Antibody Fv designs against a Bacillota (2Fe-2S) ferredoxin domain-containing protein

Target sequence: MTDLKICVGSACHLKGSYDVINIFKNCVQSRNAADEIEIKAAFCIGHCTEAVSVCFMDEIYSVNADTAENFFDDVVMSSLRS

Starting Fv: VH: QVQLQESGPGLVAPSQSLSITCTVSGFSLTTYGVNWVRQPPGKGLEWLGMIWSDGSTTYNSALKSRLSISKDNSKSQVFLKMNSLHTDDTARYYCARIDQEGFSYWGQGTTVTVSS VL: DIVLTQSPASLSASVGETVTITCRASGNIMNALAWYQQKQGKSPQLLVYYGSDLADGVPSRFSGSGSGTQYSLKINSLQPDDFGSYYCQHGFGGPQTFGGGTKLEIK

Structure prediction before any mutation:
């Protein structure tokens, strides 16, 4: 079980964070990854990114709703099923 | 070796202003924000506000009109100013850094007493 | 702003007992909840994060549980070092909020 952490602490990103979380939940279900990925809401460390801050395997990424599914496939699933 | 240390005036008169300095080491203020939390004697923790890595600030709404947080990145210092002090502002004042998990790093705190 | 209501405000217990402290949020905080222990005269120390994960070095007799708006900290087999104050905290939406605290005293 590997953590996929989405920052929910910034007011300017709050709505975008919910969209990204929902997209990731759908991806977990559709790729049958529920035993491999745990989605967690994380505290904001006070560092702004251009979009929603997502932490996976100790790396921080900037993700928005338009890129979230591609990020899930290209980074998360690729790392777990390579 | 992340460390935070508060330095403040100790005793301040009512209606005056409070200034406290938080000196940090082991991390950059351009990467992490810093939070201020206080604790009156025998009471709980109260979050006051934070300064983000880009210099923007967020404050506790109940105290917002009296608070100002600023920083000097090159000196690794964060500053808390509170105006129009009341005796109820007597407390131990902490600076702290939040990680994705929570407040993992706290200063020792500095006690400020507001008294005539 | 999401408010945390922590209960009880104070609690007396004996060494070896099991205690539970609760924290209720006024809105869903999606497990972005932490628990802290504070011994008298000391800075708070992180015990539990993401609602249920133990911080490094925290004994397994501490456990966190809950989701959504309801969270609990359980301490099994109390030790003398466990007496002190406990706080829950969230940062959902930006502002950091602490619960009112629970003072755990030796009976």
């Amino acid at each position: 079980m590997t953590d996929l952490k989405i920052c929910v602490g910034s007011a300017c990103h709050l709505k975008g964070s919910y969209d990204v979380i929902n997209i990731f939940k759908n991806c977990v279900q559709s790729r049958n990854a529920a035993d491999e990925i745990e989605i967690k809401a994380a505290f904001c460390i006070g560092h702004c990114t251009e979009a929603v801050s997502v932490c996976f395997m100790d790396e921080i990424y900037s993700v928005n709703a338009d890129t979230a599914e591609n990020f899930f496939d290209d980074v998360v699933m690729s790392s777990l099923r390579s | 070796q992340v460390q935070l240390q508060e330095s403040g005036p100790g005793l301040v008169a009512p209606s005056q202003s409070l200034s406290i300095t938080c000196t940090v080491s082991g991390f950059s203020l351009t990467t992490y924000g810093v939070n201020w939390v206080r604790q009156p004697p025998g009471k709980g923790l109260e979050w006051l506000g934070m300064i983000w890595s880009d210099g923007s600030t967020t404050y506790n709404s109940a105290l917002k009109s009296r608070l100002s947080i600023s920083k000097d990145n090159s000196k690794s210092q964060v500053f808390l100013k509170m105006n129009s002090l009341h005796t109820d502002d007597t407390a131990r004042y902490y600076c702290a850094r939040i990680d994705q998990e929570g407040f993992s790093y706290w200063g020792q705190g500095t006690t400020v007493t507001v008294s005539s | 702003d999401i408010v945390l209501t922590q209960s009880p405000a104070s609690l007396s217990a004996s060494v070896g007992e099991t205690v539970t402290i609760t924290c209720r949020a006024s809105g869903n905080i999606m497990n972005a909840l932490a628990w802290y222990q504070q011994k008298q005269g000391k800075s708070p120390q992180l015990l539990v994060y993401y609602g249920s994960d133990l911080a490094d070095g925290v004994p397994s007799r501490f456990s966190g549980s809950g989701s959504g708006t309801q969270y609990s900290l359980k301490i099994n087999s109390l030790q003398p070092d466990d007496f002190g104050s406990y706080y829950c905290q969230h940062g959902f939406g930006g502002p950091q909020t602490f619960g009112g605290g629970t003072k755990l005293e030796i009976k």

The site spans two target loops, Val8 to Ala11 and Phe43 to Cys48, flanked by helical residues such as Tyr18 and strand residues such as Lys5, Lys40 and Cys55. Binder residues are labelled heavy or light and numbered sequentially along each chain, without an antibody numbering scheme. All structures and effects on binding come from computational prediction, not measurement. Each design is compared with the parent sequence, the best one so far.

1. Heavy E101R reverses the charge of a CDR-H3 glutamate that forms a salt bridge with target Lys5. Following this edit, the complex shows impaired predicted binding. No reliable pose emerges, probably because an attractive charge pair becomes a repulsive one.

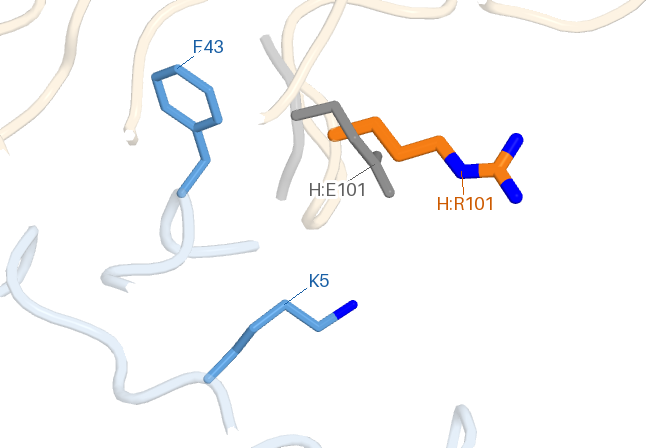
Heavy E101R beside target Lys5 and Phe43, with the old side chain gray, the new one orange and target residues blue. Here and below, any dashes link polar atoms that lie close in one sampled model; the discussion ignores those that don't recur across predictions.

2. Heavy T30H replaces a CDR-H1 threonine that only grazes target His47. Judged against the parent sequence, it confers diminished predicted binding. The placement of the Fv becomes uncertain, a result that so faint a contact does not explain.

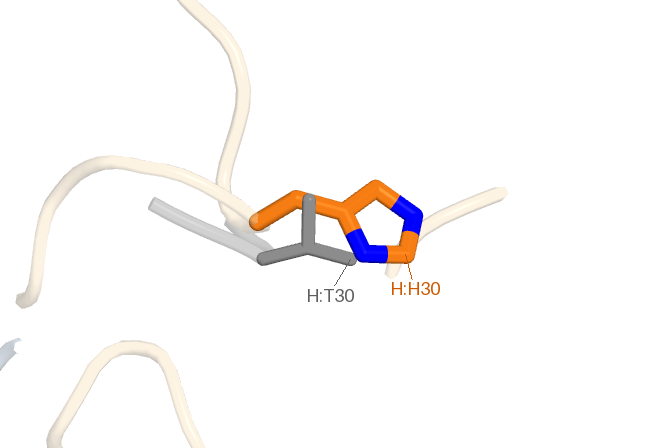
Heavy T30H overlaid on the parent pose, with no target residue close enough to draw.

3. Light G91T and G94R alter CDR-L3, where Gly91 brushes target Gly9 and Phe43, and Gly94 makes a backbone hydrogen bond with Gly9. For the binder carrying both, predicted association is disfavored relative to the parent sequence. The model finds no dependable pose. Glycine permits close approach and unusual backbone angles, so either edit could disturb this loop.

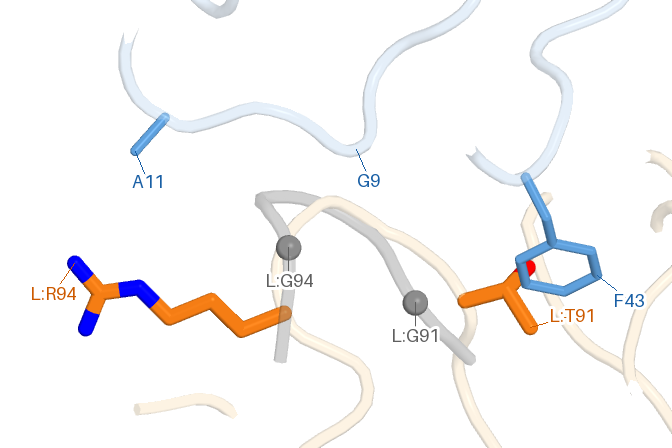
Light G91T and G94R overlaid on the parent pose near target Gly9, Ala11 and Phe43.

4. Heavy D99E lengthens a CDR-H3 aspartate in marginal contact with target Phe43 and Ile45, while light G94A adds a methyl to the glycine bonded to target Gly9. Following these edits, modelled binding is impaired, and the pose is unresolved. Even alanine may be too much at light 94, though the heavy edit could be responsible.

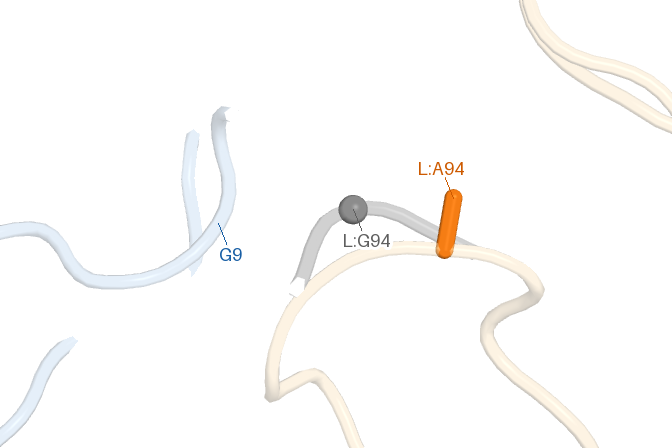
Light G94A overlaid on the parent pose beside target Gly9.

5. Light Q89Y and Q96N change two CDR-L3 glutamines, the first resting against target Phe43 and the second just reaching it. Against the parent sequence, the pair confers diminished predicted binding. No trustworthy pose results. Tyrosine may crowd the phenyl ring, or the shorter asparagine may leave it less supported.

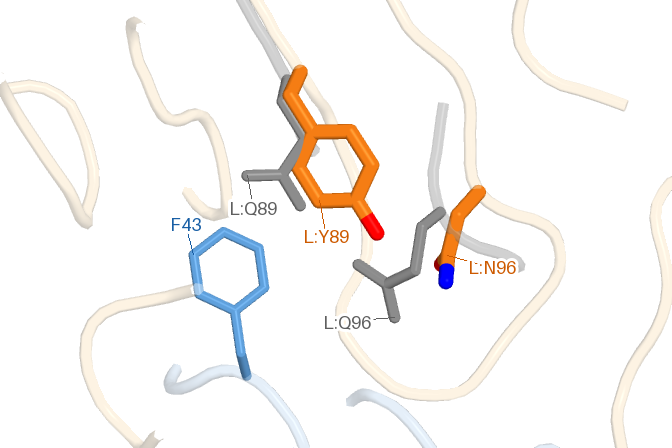
Light Q89Y and Q96N overlaid on the parent pose around target Phe43.

6. Heavy S53L replaces a CDR-H2 serine that hydrogen-bonds to target Gly46 and His47, and heavy I98Y enlarges a CDR-H3 isoleucine lying against target Phe43 and Ile45. Predicted association is disfavored for this binder, with no settled pose. Leucine cannot make the hydroxyl's hydrogen bonds, and tyrosine may overfill the space at 98.

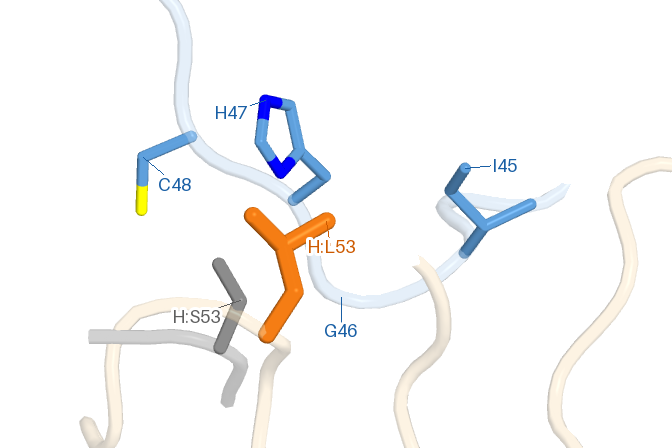
Heavy S53L overlaid on the parent pose beside target Ile45, Gly46, His47 and Cys48.

7. Light G91E puts an acid in place of the glycine that skims target Gly9 and Phe43. Following this edit, the complex shows impaired predicted binding and lacks a reliable pose. Here a single edit suffices, suggesting too little room for a charged side chain beside the ring.

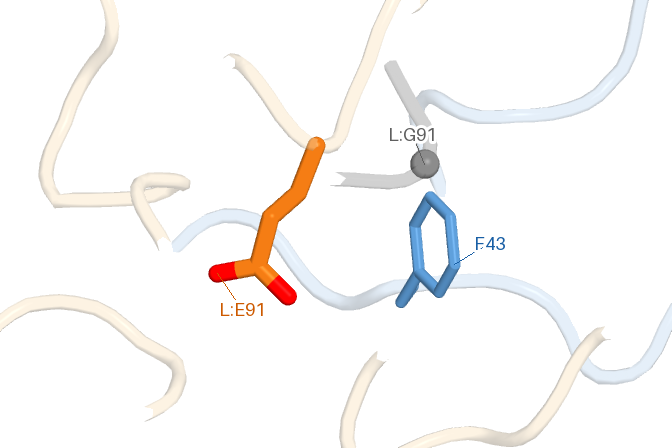
Light G91E beside target Phe43.

8. Heavy W52Y replaces the CDR-H2 tryptophan covering target Ser10, Cys44, Gly46 and Cys48, and light A32R replaces a CDR-L1 alanine set against target Ala41. Judged against the parent sequence, they confer diminished computed binding. The Fv cannot be placed with confidence. Arginine may not fit where two alanines meet, but the tyrosine's effect is not separated.

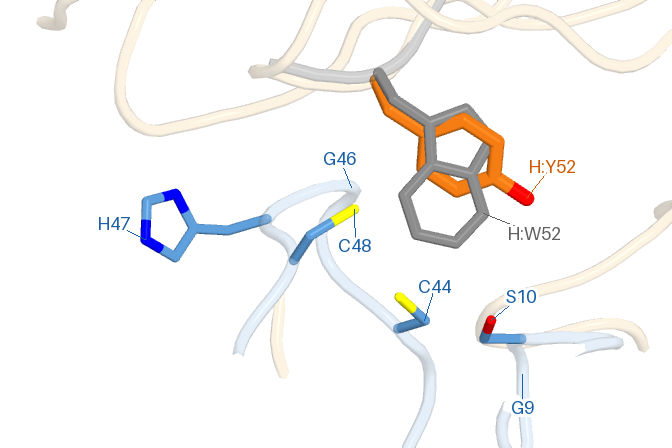
Heavy W52Y overlaid on the parent pose near target Ser10, Cys44, Gly46 and Cys48.

9. Heavy Y32R removes a CDR-H1 ring lying on target Ile45, and light A32P again changes the neighbor of target Ala41. For this binder, predicted association is disfavored, and the pose is uncertain. Arginine is probably a poorer partner for isoleucine, and proline may distort CDR-L1.

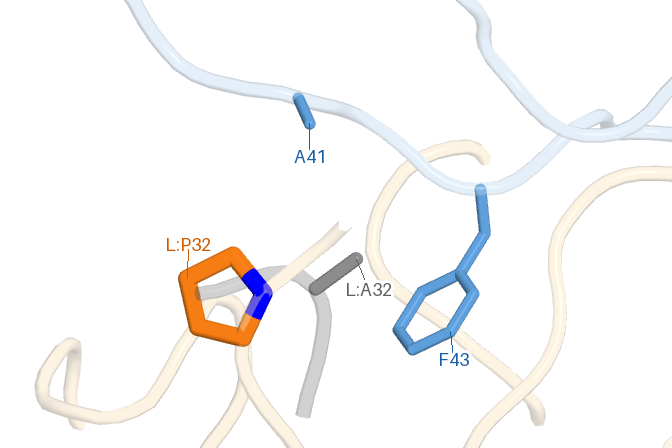
Light A32P overlaid on the parent pose near target Ala41 and Phe43.

10. Heavy W52G strips away the tryptophan over target Ser10, Cys44, Gly46 and Cys48, while light G93P replaces a glycine whose backbone bonds to target Val8. Following these edits, predicted binding is essentially unchanged, and the parent sequence stays. The pose shifts: heavy Gly52 has no lasting contact, and heavy Thr31 loses its hydrogen bond to target His47. Light Pro93 now meets target Tyr18, light Met30 reaches Lys25, light Phe92 reaches Ile21, and heavy Phe103 touches Phe43. These gains may offset the losses.

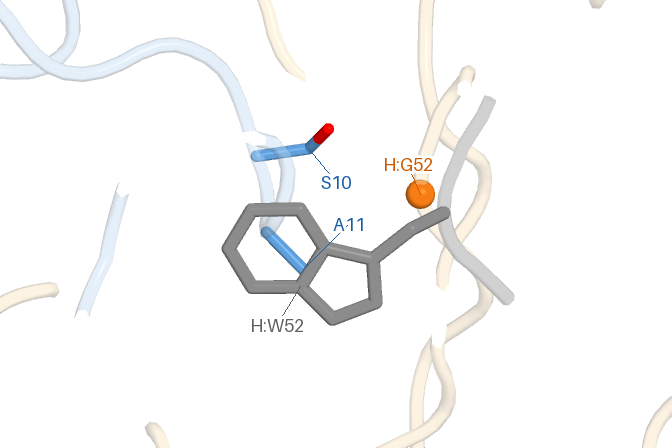
Heavy W52G near target Ser10 and Ala11, with the old binder overlaid on the new pose.

11. Heavy G33W replaces a CDR-H1 glycine whose backbone bonds to target Ile45, and heavy G102M replaces a CDR-H3 glycine at the edge of target Phe43. Against the parent sequence, they confer diminished predicted binding. No convincing pose is found, plausibly because added bulk holds the target loop away.

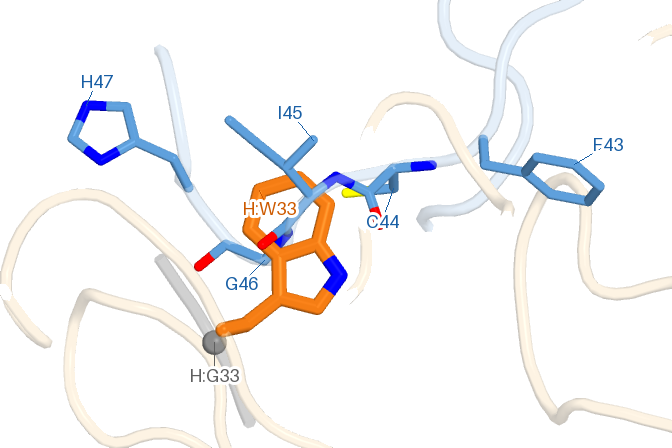
Heavy G33W overlaid on the parent pose beside target Phe43 to His47.

12. Heavy I98A trims the isoleucine that lies against target Phe43 and Ile45. For the binder carrying it, predicted association is favored over the parent sequence, and the edit is carried forward. Ala98 keeps the Ile45 contact and gives up Phe43. A smaller side chain may let the target loop settle more easily, consistent with the tyrosine in design 6.

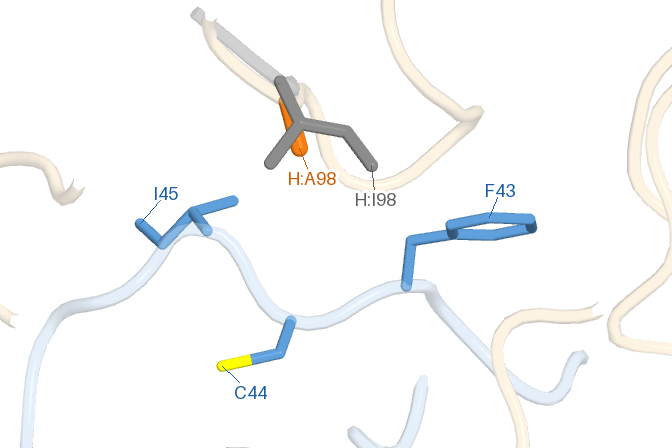
Heavy I98A beside target Phe43, Cys44 and Ile45.

13. Heavy Q100M replaces a CDR-H3 glutamine that touches target Cys55 and shares a backbone hydrogen bond with Phe43. Light M30H replaces a CDR-L1 methionine resting on target Tyr18 and Ile21. Following both, predicted binding is about the same, and neither is kept. Heavy Met100 retains its contacts and adds target Lys5 and Ala42, while light His30 holds only Tyr18. Light Phe92 trades target Leu14 for His13, and heavy Trp52 leaves Ser10. Better packing at heavy 100 may be cancelled elsewhere.

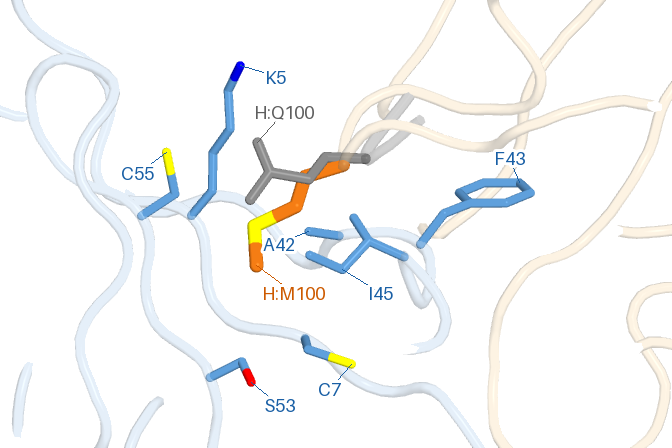
Heavy Q100M among target Lys5, Ala42, Phe43 and Cys55.

14. Light M30W enlarges the methionine on target Tyr18 and Ile21, and light Y50K replaces a CDR-L2 tyrosine lying along target Lys40. Judged against the parent sequence, they confer diminished predicted binding. Light Trp30 spreads over target Ile21 and Ile39 to Ala41, bonding to the Ala41 backbone, and light Phe92 gains Ile21 and Ala41. However, light Lys50 sits near target Lys5, and the salt bridge from light Asp53 to Lys40 disappears. Heavy Ser53 also loses His47, and heavy Gln100 loses Cys55. Charge repulsion and lost bonds may outweigh the extra packing.

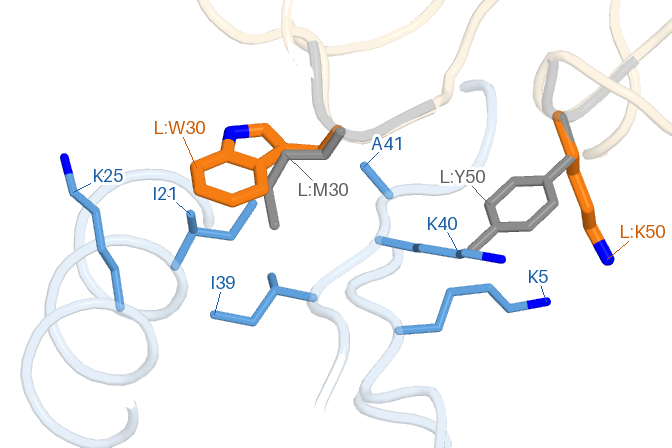
Light M30W and Y50K near target Lys5, Ile21, Lys40 and Ala41, with the old binder overlaid on the new pose.

15. Light L33M changes a CDR-L1 leucine that scarcely reaches target Phe43, and light G91I replaces the glycine skirting target Val8, Gly9 and Phe43. Predicted association is strongly disfavored, with no credible pose. Threonine, glutamate and isoleucine at light 91 all accompany losses, which points to crowding, although L33M may contribute.

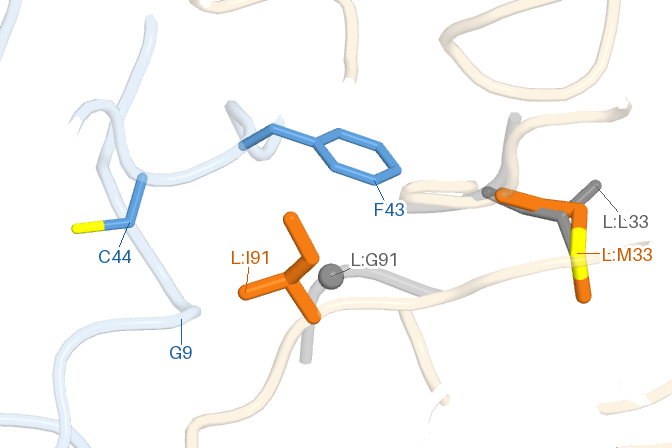
Light G91I and L33M near target Gly9, Phe43 and Cys44.

16. Heavy D54E lengthens a CDR-H2 aspartate resting on target Cys48, and light Q96E puts a charge on the glutamine that grazes target Phe43. Following these edits, the complex shows improved predicted binding, and both join the parent sequence. Heavy Glu54 touches Cys48 only lightly, light Glu96 brushes Gly9, Phe43 and Cys44, and heavy Ser53 now presses against His47. These small shifts do not clearly explain the gain or assign it to either edit.

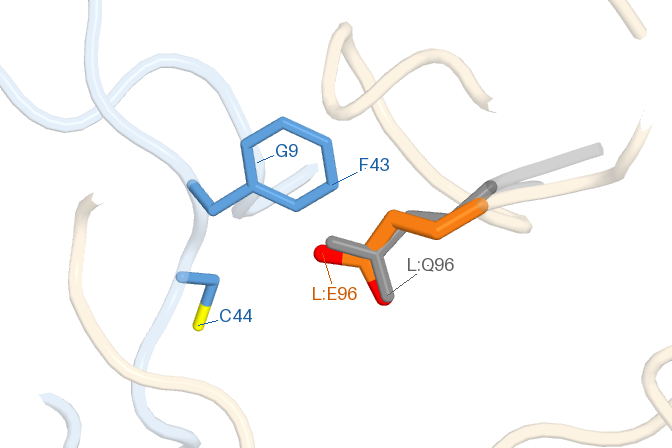
Light Q96E near target Gly9, Phe43 and Cys44.

17. Heavy E101V removes the acid paired with target Lys5, and heavy G102Y puts a ring on the glycine bordering target Phe43. Against the parent sequence, they confer greatly diminished predicted binding, and no reliable pose remains. Loss of the salt bridge, as in design 1, and bulk at 102, as in design 11, could both contribute.

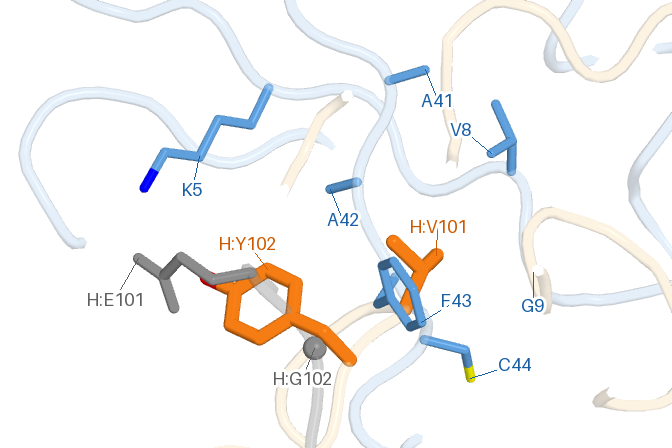
Heavy E101V and G102Y overlaid on the parent pose near target Lys5, Ala42 and Phe43.

18. Heavy W52E replaces the tryptophan on target Ser10, Cys44, Gly46 and Cys48, and heavy Q100F replaces the glutamine that touches target Ala42 and Cys55 and bonds to the Phe43 backbone. For this binder, predicted association is favored over the parent sequence, and both edits are kept. Heavy Glu52 lies against Gly46 and Cys48, hydrogen-bonding to the Cys48 backbone. Heavy Phe100 keeps the glutamine's contacts and extends to Lys5, Ile45, Ser53, Val54 and Ile60. Light Met30 moves from target Ile21 to Ala41, and light Asp53 comes near the like-charged target Asp3. Filling a largely nonpolar patch and adding a hydrogen bond may both help, but neither edit is isolated.

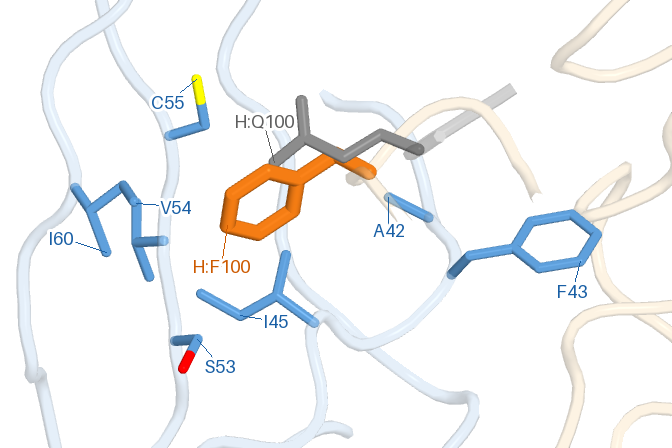
Heavy Q100F among target Ala42, Phe43, Ile45, Ser53, Val54, Cys55 and Ile60.

Design 18 is the best overall, carrying heavy W52E, D54E, I98A and Q100F with light Q96E. Its predicted binding is far better than the starting design's, and its interface is modelled with confidence.

Final Fv: VH: QVQLQESGPGLVAPSQSLSITCTVSGFSLTTYGVNWVRQPPGKGLEWLGMIESEGSTTYNSALKSRLSISKDNSKSQVFLKMNSLHTDDTARYYCARADFEGFSYWGQGTTVTVSS VL: DIVLTQSPASLSASVGETVTITCRASGNIMNALAWYQQKQGKSPQLLVYYGSDLADGVPSRFSGSGSGTQYSLKINSLQPDDFGSYYCQHGFGGPETFGGGTKLEIK

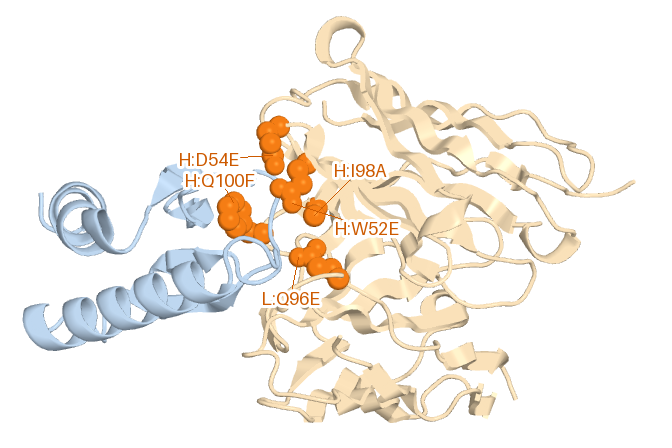
The final complex, with the target pale blue, the binder pale orange and side chains that differ from the start as orange spheres.

The predictions favor a binder that fits closely around the two target loops and bonds to their backbones. Glycines at light 91, 93 and 94 serve target Val8 and Gly9, while heavy Thr31, Gly33, Ser53 and Glu52 bond along Ile45 to Cys48. Target Phe43 sits against light Ala34, Gln89 and Glu96, the last also bonding to the Cys44 backbone. Nearby, alanine is favored over isoleucine at heavy 98, the only gain traced to a single edit.

Aromatic side chains appear to suit the flanks: heavy Phe100 on the strands around target Cys55, heavy Tyr32 on Ile45, and light Phe92 on Val8, Leu14 and Tyr18. The target's lysines are matched by acids, heavy Glu101 for Lys5 and light Asp53 for Lys40. The predictions argue against positive charge near Lys5 and against enlarging light Gly91. With less certainty, because those edits come in pairs, they also discourage replacing light Ala32 or adding side chains at light 94, heavy 33 and heavy 102.